# Side-chain choices in a minibinder against a Ramlibacter DUF4365 protein

A proline, flanked by a threonine and a phenylalanine, marks the binding site on this DUF4365 domain-containing protein from Ramlibacter. The binder was a 64-residue helical miniprotein. Nothing was measured: the complexes were predicted, and every effect on binding was judged from those models.

Target: MAADDGGKMAGLHDGKYVLTATQKGAIGESVVVSALLRESGGRLSPFYSIADDDGIDLLIYDKETGVAIPIQVKSRTTTLNRPGTTKPGSGVHFEVRTAALREFDDAHLVAVLLNGDMNDIRCSWLIRMQVLASVARVTEEKLVIRPNSAKSSLDKFTPFRCDTAQGLSFRLIKAAEQLAARSSKKKKPAA

Starting binder: SFLSDMSLEEAKEYLKEYSGFTEKDFEKLKKEGIDVYAKLVKKLKNDKDIKILVYIYYKFEDDQ

Predicted complex (target, then binder):
């Protein structure tokens, strides 16, 4: 593989090529995939969704338990401005389409704040889809969350927060283990 | 800030008195975790009560 020449990345500061929202989304998914592989030591095996018809971007297979968790990824590189200013605050705006919500066993939203270079996760929130409406602002078309990214903050999203990619990986492993435990329980005989 | 002066039991009693929570709610929260948290926090309308519930949740998680 040819290394880059070490010079400036041509075209980026020219403004000729600017990443679209769709392209930024694809990068966000790739960053999550890379983080989960690295931080789980390969225990979690991410798969990309080929058909984007359910809002599921990834399927995260856990090799130890044999279960898979469907994931929707939402990513941002910026925070909201502080009220009444152009200065960045700590709130991060994410939206999920209400119509895309489905009842999956343990489907999760991974909401990710990326660094400016889009190559690492600053922090994330892992929220099971079945409870997303309990914490989101619900409209007819969208569920909206605005979690606070400041490390010392306390808001209603804090319990879902992962401060590191390692924490995200750990929380997904725990979700898979919980799903496996529920799935391994013997079905009751028909009553 | 103001939560650093509040014991776990004081926080639980506050939510019992002002938000209608029961000891059973807290027992379920401790045993079942984040999904119960999500259901309980839905019942709260102001930031102070939300922060108190987050504090309680963390105290339960830290003890495990």
């Amino acid at each position: 593989m040819a290394a880059d020449d070490g010079g400036k990345m041509a075209g980026l500061h020219d403004g000729k090529y600017v990443l679209t929202a769709t392209q930024k989304g694809a990068i966000g998914e790739s960053v999550v995939v890379s983080a989960l592989l690295r931080e789980s030591g390969g225990r979690l095996s991410p798969f990309y969704s080929i058909a984007d018809d359910d809002g599921i971007d990834l399927l995260i297979y856990d090799k130890e338990t044999g279960v898979a968790i469907p994931i929707q990824v939402k990513s941002r590189t910026t925070t909201l401005n502080r009220p009444g200013t152009t200065k960045p605050g700590s709130g991060v705006h994410f939206e999920v389409r209400t119509a895309a919500l489905r009842e999956f066993d343990d489907a999760h939203l991974v909401a990710v704040l990326l660094n400016g270079d889009m190559n690492d996760i600053r922090c994330s929130w892992l929220i099971r889809m079945q409870v997303l409406a309990s914490v989101a602002r619900v409209t007819e078309e969208k569920l909206v969350i605005r979690p606070n990214s400041a490390k010392s903050s306390l808001d209603k999203f804090t319990p879902f927060r992962c401060d590191t990619a390692q924490g995200l990986s750990f929380r997904l492993i725990k979700a898979a283990e919980q799903l496996a435990a529920r799935s391994s329980k013997k079905k009751k005989p028909a009553a | 800030s103001f939560l650093s002066d509040m014991s776990l039991e004081e926080a639980k009693e506050y939510l019992k008195e002002y938000s209608g929570f029961t000891e059973k709610d807290f027992e379920k929260l401790k045993k079942e975790g984040i999904d119960v948290y999500a259901k309980l926090v839905k019942k709260l309308k102001n930031d102070k009560d939300i922060k108190i519930l987050v504090y309680i949740y963390y105290k339960f998680e830290d003890d495990q």

Binder helices 3 and 4 faced that proline, P159, and its surroundings. Every replacement below was in the binder, and each mutant was built on and compared with the reference, the best design up to that point.

## Mutant 1: Y18->K/V54->T

Predicted affinity fell sharply with Y18->K/V54->T. Position 18, in helix 1, made no lasting target contact either way. In helix 4, V54 had rested against target T158 and P159, whereas threonine kept only P159. A hydroxyl probably suited this spot less than a methyl, although losing Y18 could also have disturbed the fold.

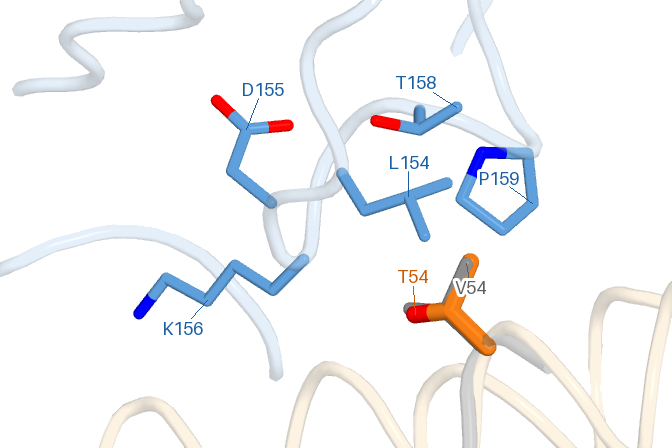
V54->T near target T158 and P159, with the old side chain gray, the new one orange and target residues blue. In every panel, a dashed line is a polar contact in that particular model; some don't hold up in repeat predictions, and the text doesn't count them.

## Mutant 2: I34->V/I50->L

I34->V/I50->L was predicted to be very damaging, and no reliable binding arrangement emerged. I34, in helix 3, had leaned on target P159 and F160, and I50, in helix 4, on target K156. Both replacements stayed hydrophobic, so length or branching may have mattered at one or both sites.

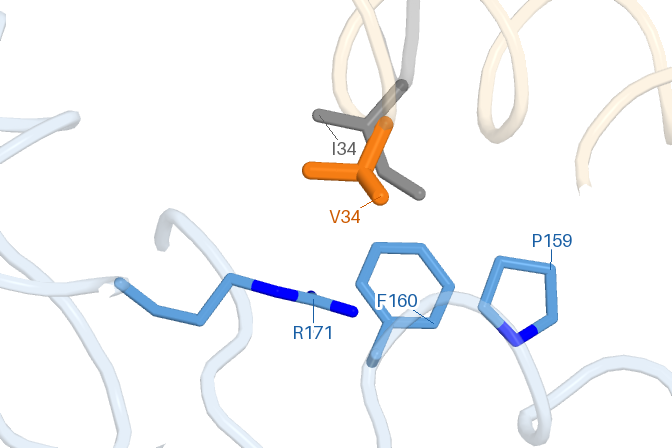
I34->V beside target P159, F160 and R171.

## Mutant 3: Y37->R/V54->F

With Y37->R/V54->F, the modelled interaction got much weaker and the binder's placement became uncertain. Y37, in helix 3, had hydrogen-bonded to the backbone of target K156 while touching K156, P159 and F160. Arginine lacked its aromatic ring, and phenylalanine may have been too bulky for the space at 54.

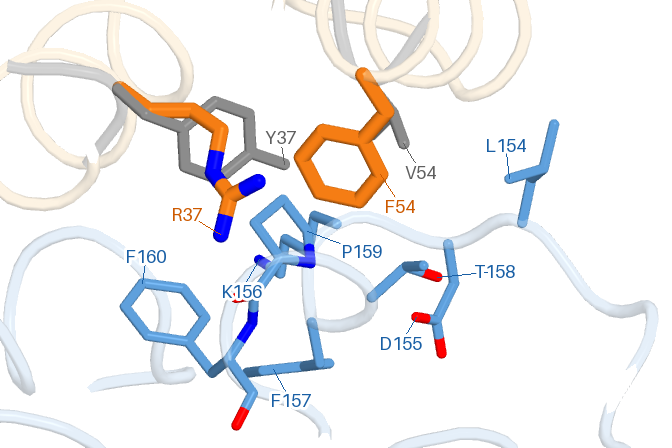
Y37->R/V54->F laid onto the reference pose, near target K156, T158, P159 and F160.

## Mutant 4: A38->I/K51->R

A38->I/K51->R was predicted to destabilize the complex greatly. In helix 3, I38 kept alanine's contact with target V131 and added F160; in helix 4, R51 only grazed target L154, on which lysine had rested. Elsewhere, binder D35 lost its salt bridge to target R128, while binder Y37 and V54 lost packing against target K156 and P159, respectively. The larger residue at 38 may have wedged the surfaces apart.

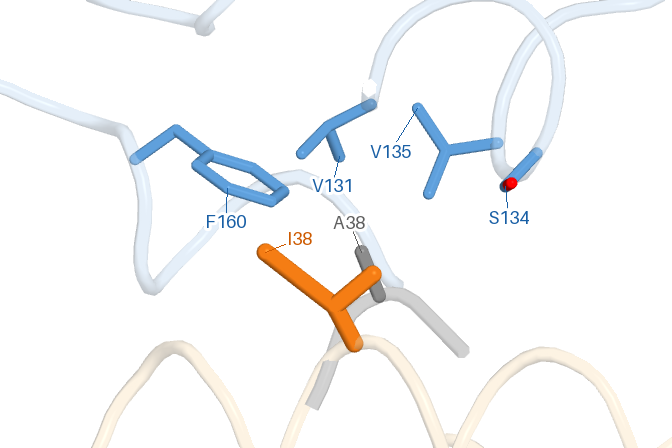
A38->I near target V131 and F160.

## Mutant 5: K42->L/I50->A

K42->L/I50->A caused a steep fall in predicted affinity, leaving no trustworthy model of the complex. K42, in helix 3, had lain against target S134, a polar partner perhaps less suited to leucine. Alanine at 50 also removed most of the side chain that had met target K156.

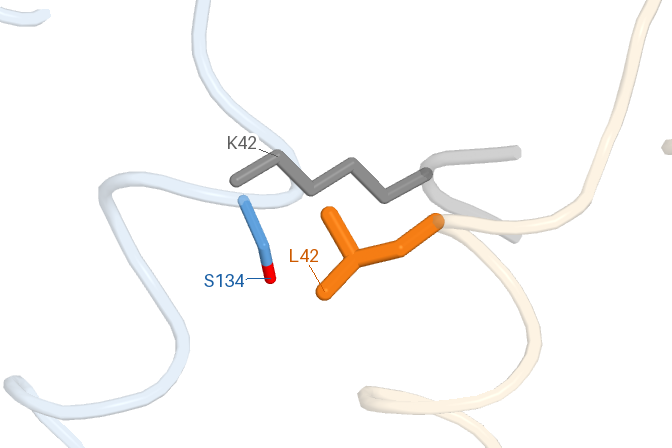
K42->L next to target S134.

## Mutant 6: E10->D/K24->E

E10->D/K24->E was predicted to be tolerated, with essentially no change. These positions, in helices 1 and 2, had no persistent target contact before or after, which probably explained the indifference. The starting design remained the reference.

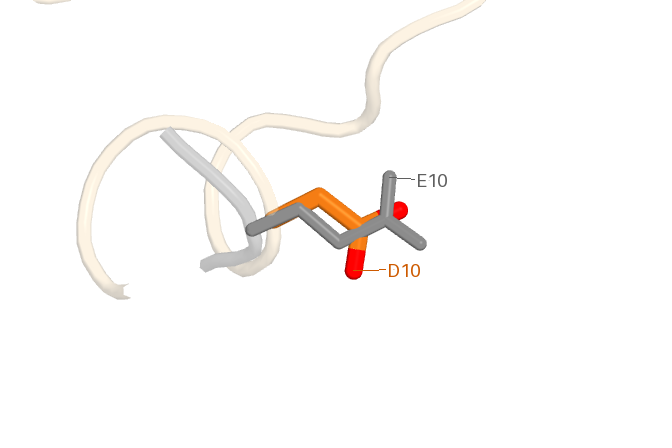
E10->D, with no target residue close enough to be drawn.

## Mutant 7: D35->K/V54->T

The modelled interaction became far weaker with D35->K/V54->T, and the binder could not be placed reliably. D35, in helix 3, had paired with target R128 and touched V131; lysine would have faced that arginine with a like charge. Threonine at 54 was also suspect after mutant 1, so repulsion could not take sole blame.

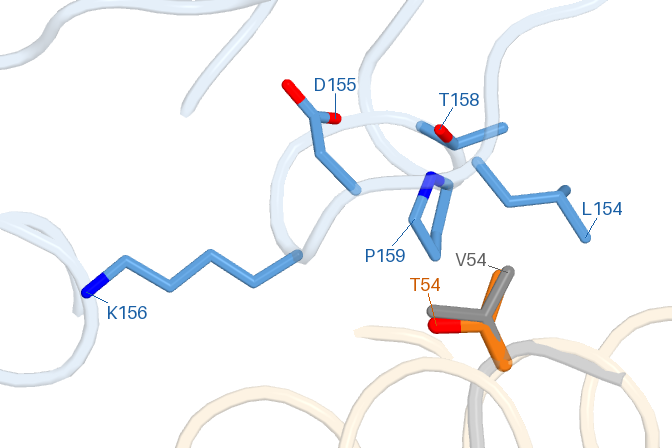
V54->T laid onto the reference pose, near target T158 and P159.

## Mutant 8: Y37->D/A38->E

Y37->D/A38->E was predicted to be severely damaging. No dependable pose remained to inspect, but the original residues had covered target V131, P159 and F160. Putting carboxylates against this nonpolar surface was probably costly, and aspartate was unlikely to reach tyrosine's hydrogen-bond partner.

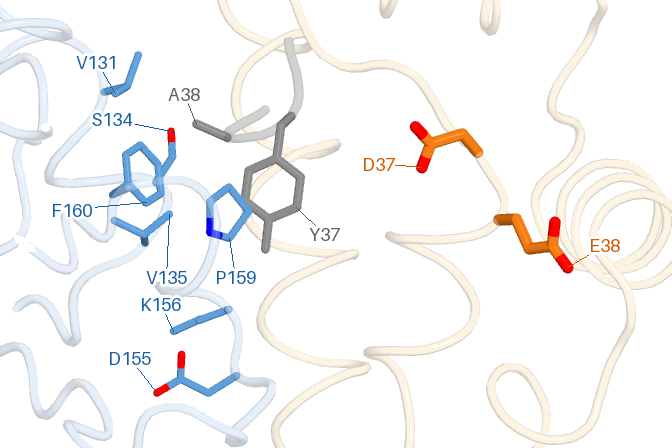
Y37->D/A38->E laid onto the reference pose, near target V131, K156, P159 and F160.

## Mutant 9: S7->T/Y58->K

Predicted affinity rose with S7->T/Y58->K. Loop position 7 stayed clear of the target. In helix 4, K58 still touched target T158 but lacked tyrosine's hydrogen bond to its backbone. The contacts did not explain the gain, though that bond was evidently dispensable. Both replacements were carried forward in the new reference.

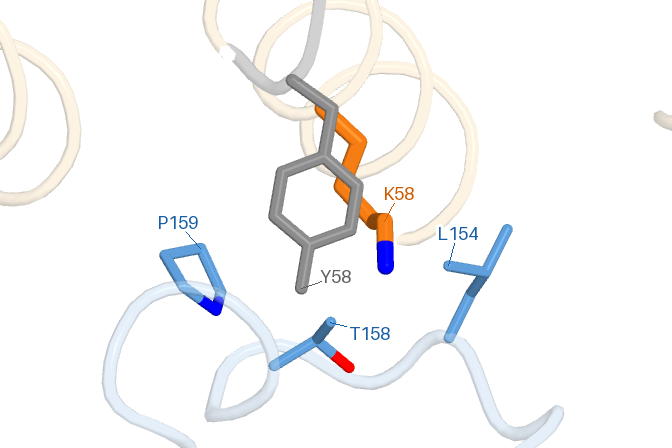
Y58->K near target L154, T158 and P159.

## Mutant 10: V41->Y/K42->Y

V41->Y/K42->Y was predicted to destabilize the complex substantially. In helix 3, V41 had only brushed target V135 and K156, whereas Y41 pressed against both, reached S134 and hydrogen-bonded to K156. Y42, however, lost lysine's contact with S134. That loss, or the strain of accommodating adjacent rings, may have outweighed the added contacts.

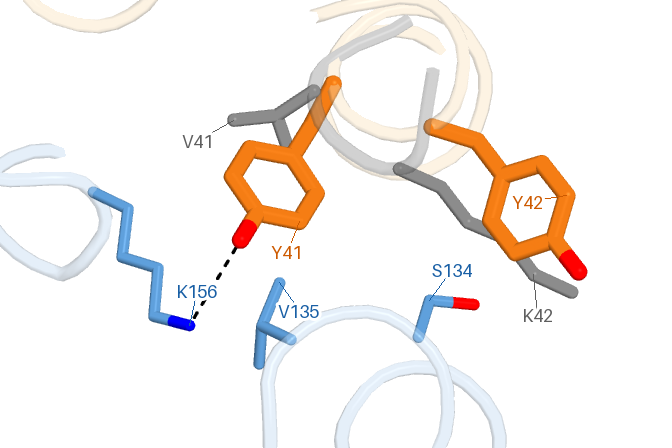
V41->Y/K42->Y beside target S134, V135 and K156.

## Mutant 11: Y37->K/K51->V

With Y37->K/K51->V, predicted affinity dropped heavily and the docking geometry was unresolved. Like arginine and aspartate before it, lysine probably could not replace the ring over target P159 and F160 or the hydrogen bond to the K156 backbone. Valine at 51 may also have been too short to reach target L154.

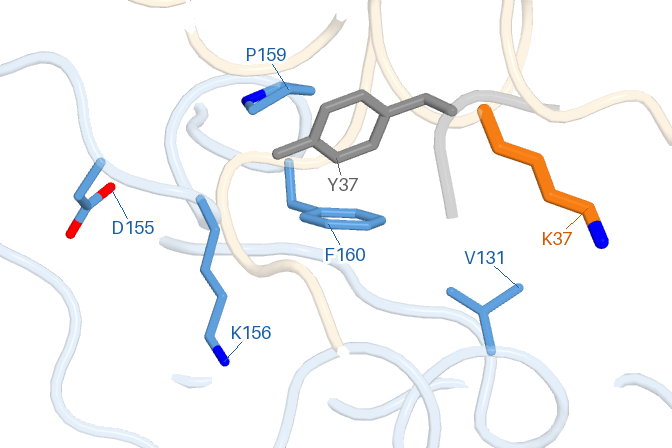
Y37->K laid onto the reference pose, near target K156, P159 and F160.

## Mutant 12: E13->N/V54->I

E13->N/V54->I was predicted to be advantageous. Position 13, in helix 1, had no regular target contact in either form. V54 had touched target L154, T158 and P159 in the reference; I54 kept T158 and P159 and traded L154 for D155. Its extra carbon plausibly filled the space better, although N13 may have contributed. This mutant became the reference, with both replacements retained.

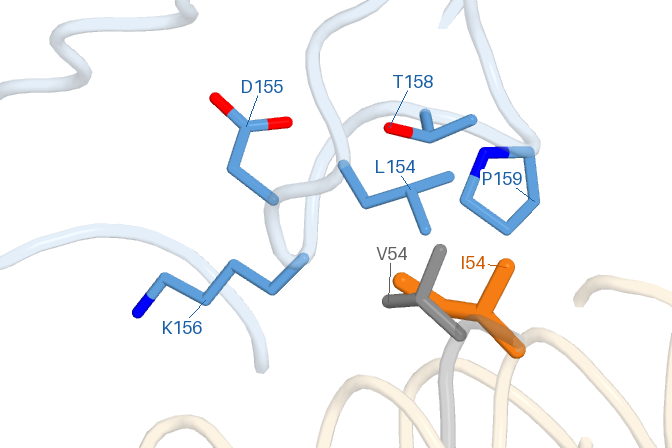
V54->I among target L154, D155, T158 and P159.

## Mutant 13: K24->E/K51->E

K24->E/K51->E left the modelled interaction about as strong as before. Position 24 remained away from the target, and E51 lay against target L154 as lysine had. That contact probably relied on the side chain's carbon stem more than its charge. Neither replacement was kept.

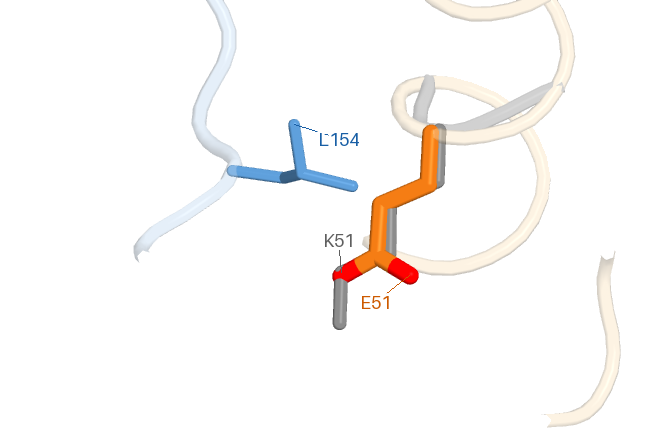
K51->E against target L154.

## Mutant 14: I34->M/D35->V

A large fall in predicted affinity followed I34->M/D35->V. M34 held on to target F160 but lost P159. V35 still touched target V131 but, being uncharged, could not form the salt bridge with R128. Either loss could have accounted for the result.

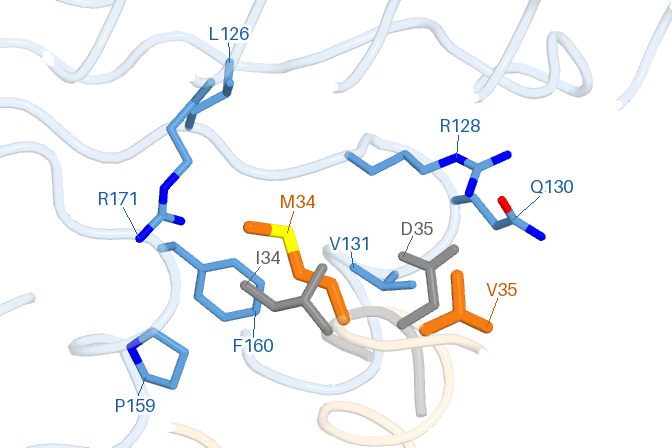
I34->M/D35->V near target R128, V131, P159 and F160.

## Mutant 15: K43->R/K51->E

K43->R/K51->E was predicted to be roughly neutral, and the reference stood. Position 43, although in helix 3, did not engage the target consistently with either side chain. E51 again preserved the contact with target L154, supporting the idea that positive charge was unnecessary there.

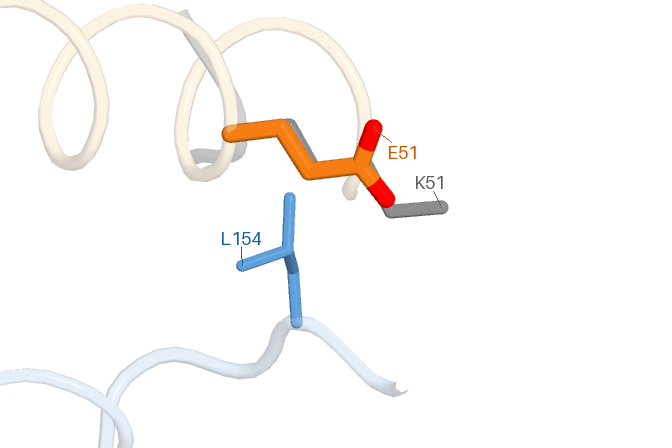
K51->E beside target L154.

## Mutant 16: D35->Y/I54->S

D35->Y/I54->S made the modelled interaction much weaker. Y35 touched target R128 and V131, with a hydrogen bond to R128 in place of the salt bridge. S54 kept only target P159, losing D155 and T158. A new salt bridge between binder E61 and target R171 apparently could not compensate for the lost charge pair and thinner packing.

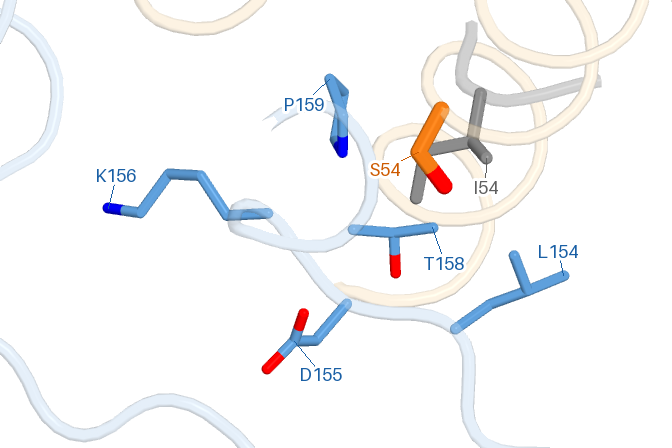
I54->S near target D155, T158 and P159.

## Mutant 17: I54->L/Y57->R

I54->L/Y57->R was predicted to be highly damaging. L54 touched target L154 and P159 but gave up D155 and T158, suggesting that shape mattered as well as hydrophobicity. In helix 4, R57 still met P159, though probably less snugly than the tyrosine ring had.

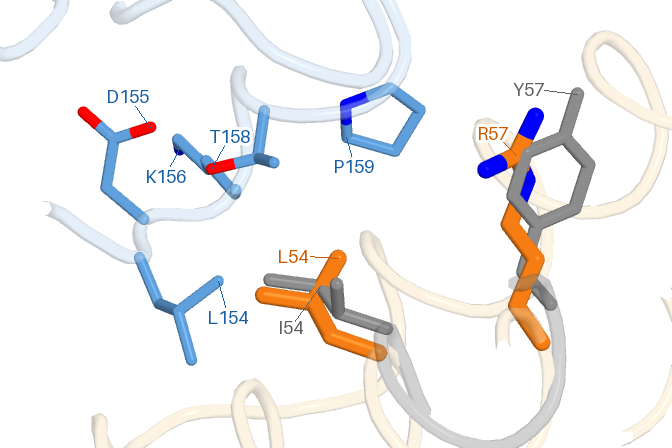
I54->L/Y57->R near target L154, T158 and P159.

## What the target wants from a binder

The best design was mutant 12, carrying S7->T/E13->N/V54->I/Y58->K. Its predicted binding was far stronger than the starting design's, with a confidently modelled interface.

Final binder: SFLSDMTLEEAKNYLKEYSGFTEKDFEKLKKEGIDVYAKLVKKLKNDKDIKILIYIYKKFEDDQ

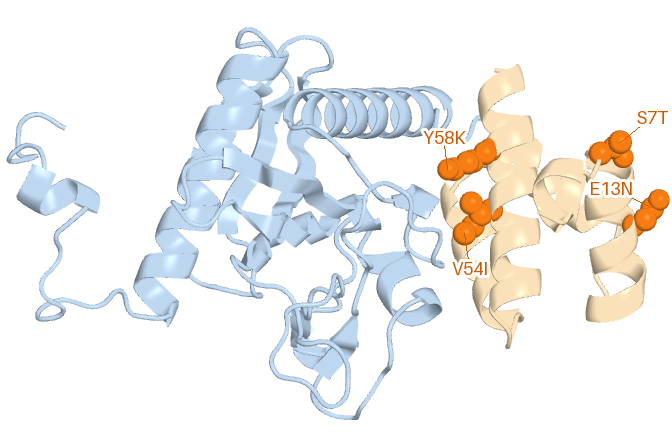
The final complex, with the target pale blue, the binder pale orange and side chains that differ from the start as orange spheres.

Because replacements came in pairs, preferences at individual positions remained inferences. The predictions favored a closely fitted nonpolar surface around target P159 and F160, supplied by binder I34, Y37, I54 and Y57. Y37 also hydrogen-bonded to the target K156 backbone, and every mutant with a charged residue there fared badly. Position 54 appeared to need a beta-branched hydrocarbon, with isoleucine in the best design; mutants carrying threonine, serine, leucine or phenylalanine all did much worse.

Around that center, the models favored acidic D35 opposite target R128, small A38 against V131, K42 against S134 and I50 against K156. Binder position 51 accepted lysine or glutamate beside target L154, and position 58 did not need tyrosine's hydrogen bond. The predictions argued against added bulk at binder 38 and 41, charge over the nonpolar patch, and giving up the R128 salt bridge, even where new contacts appeared in exchange.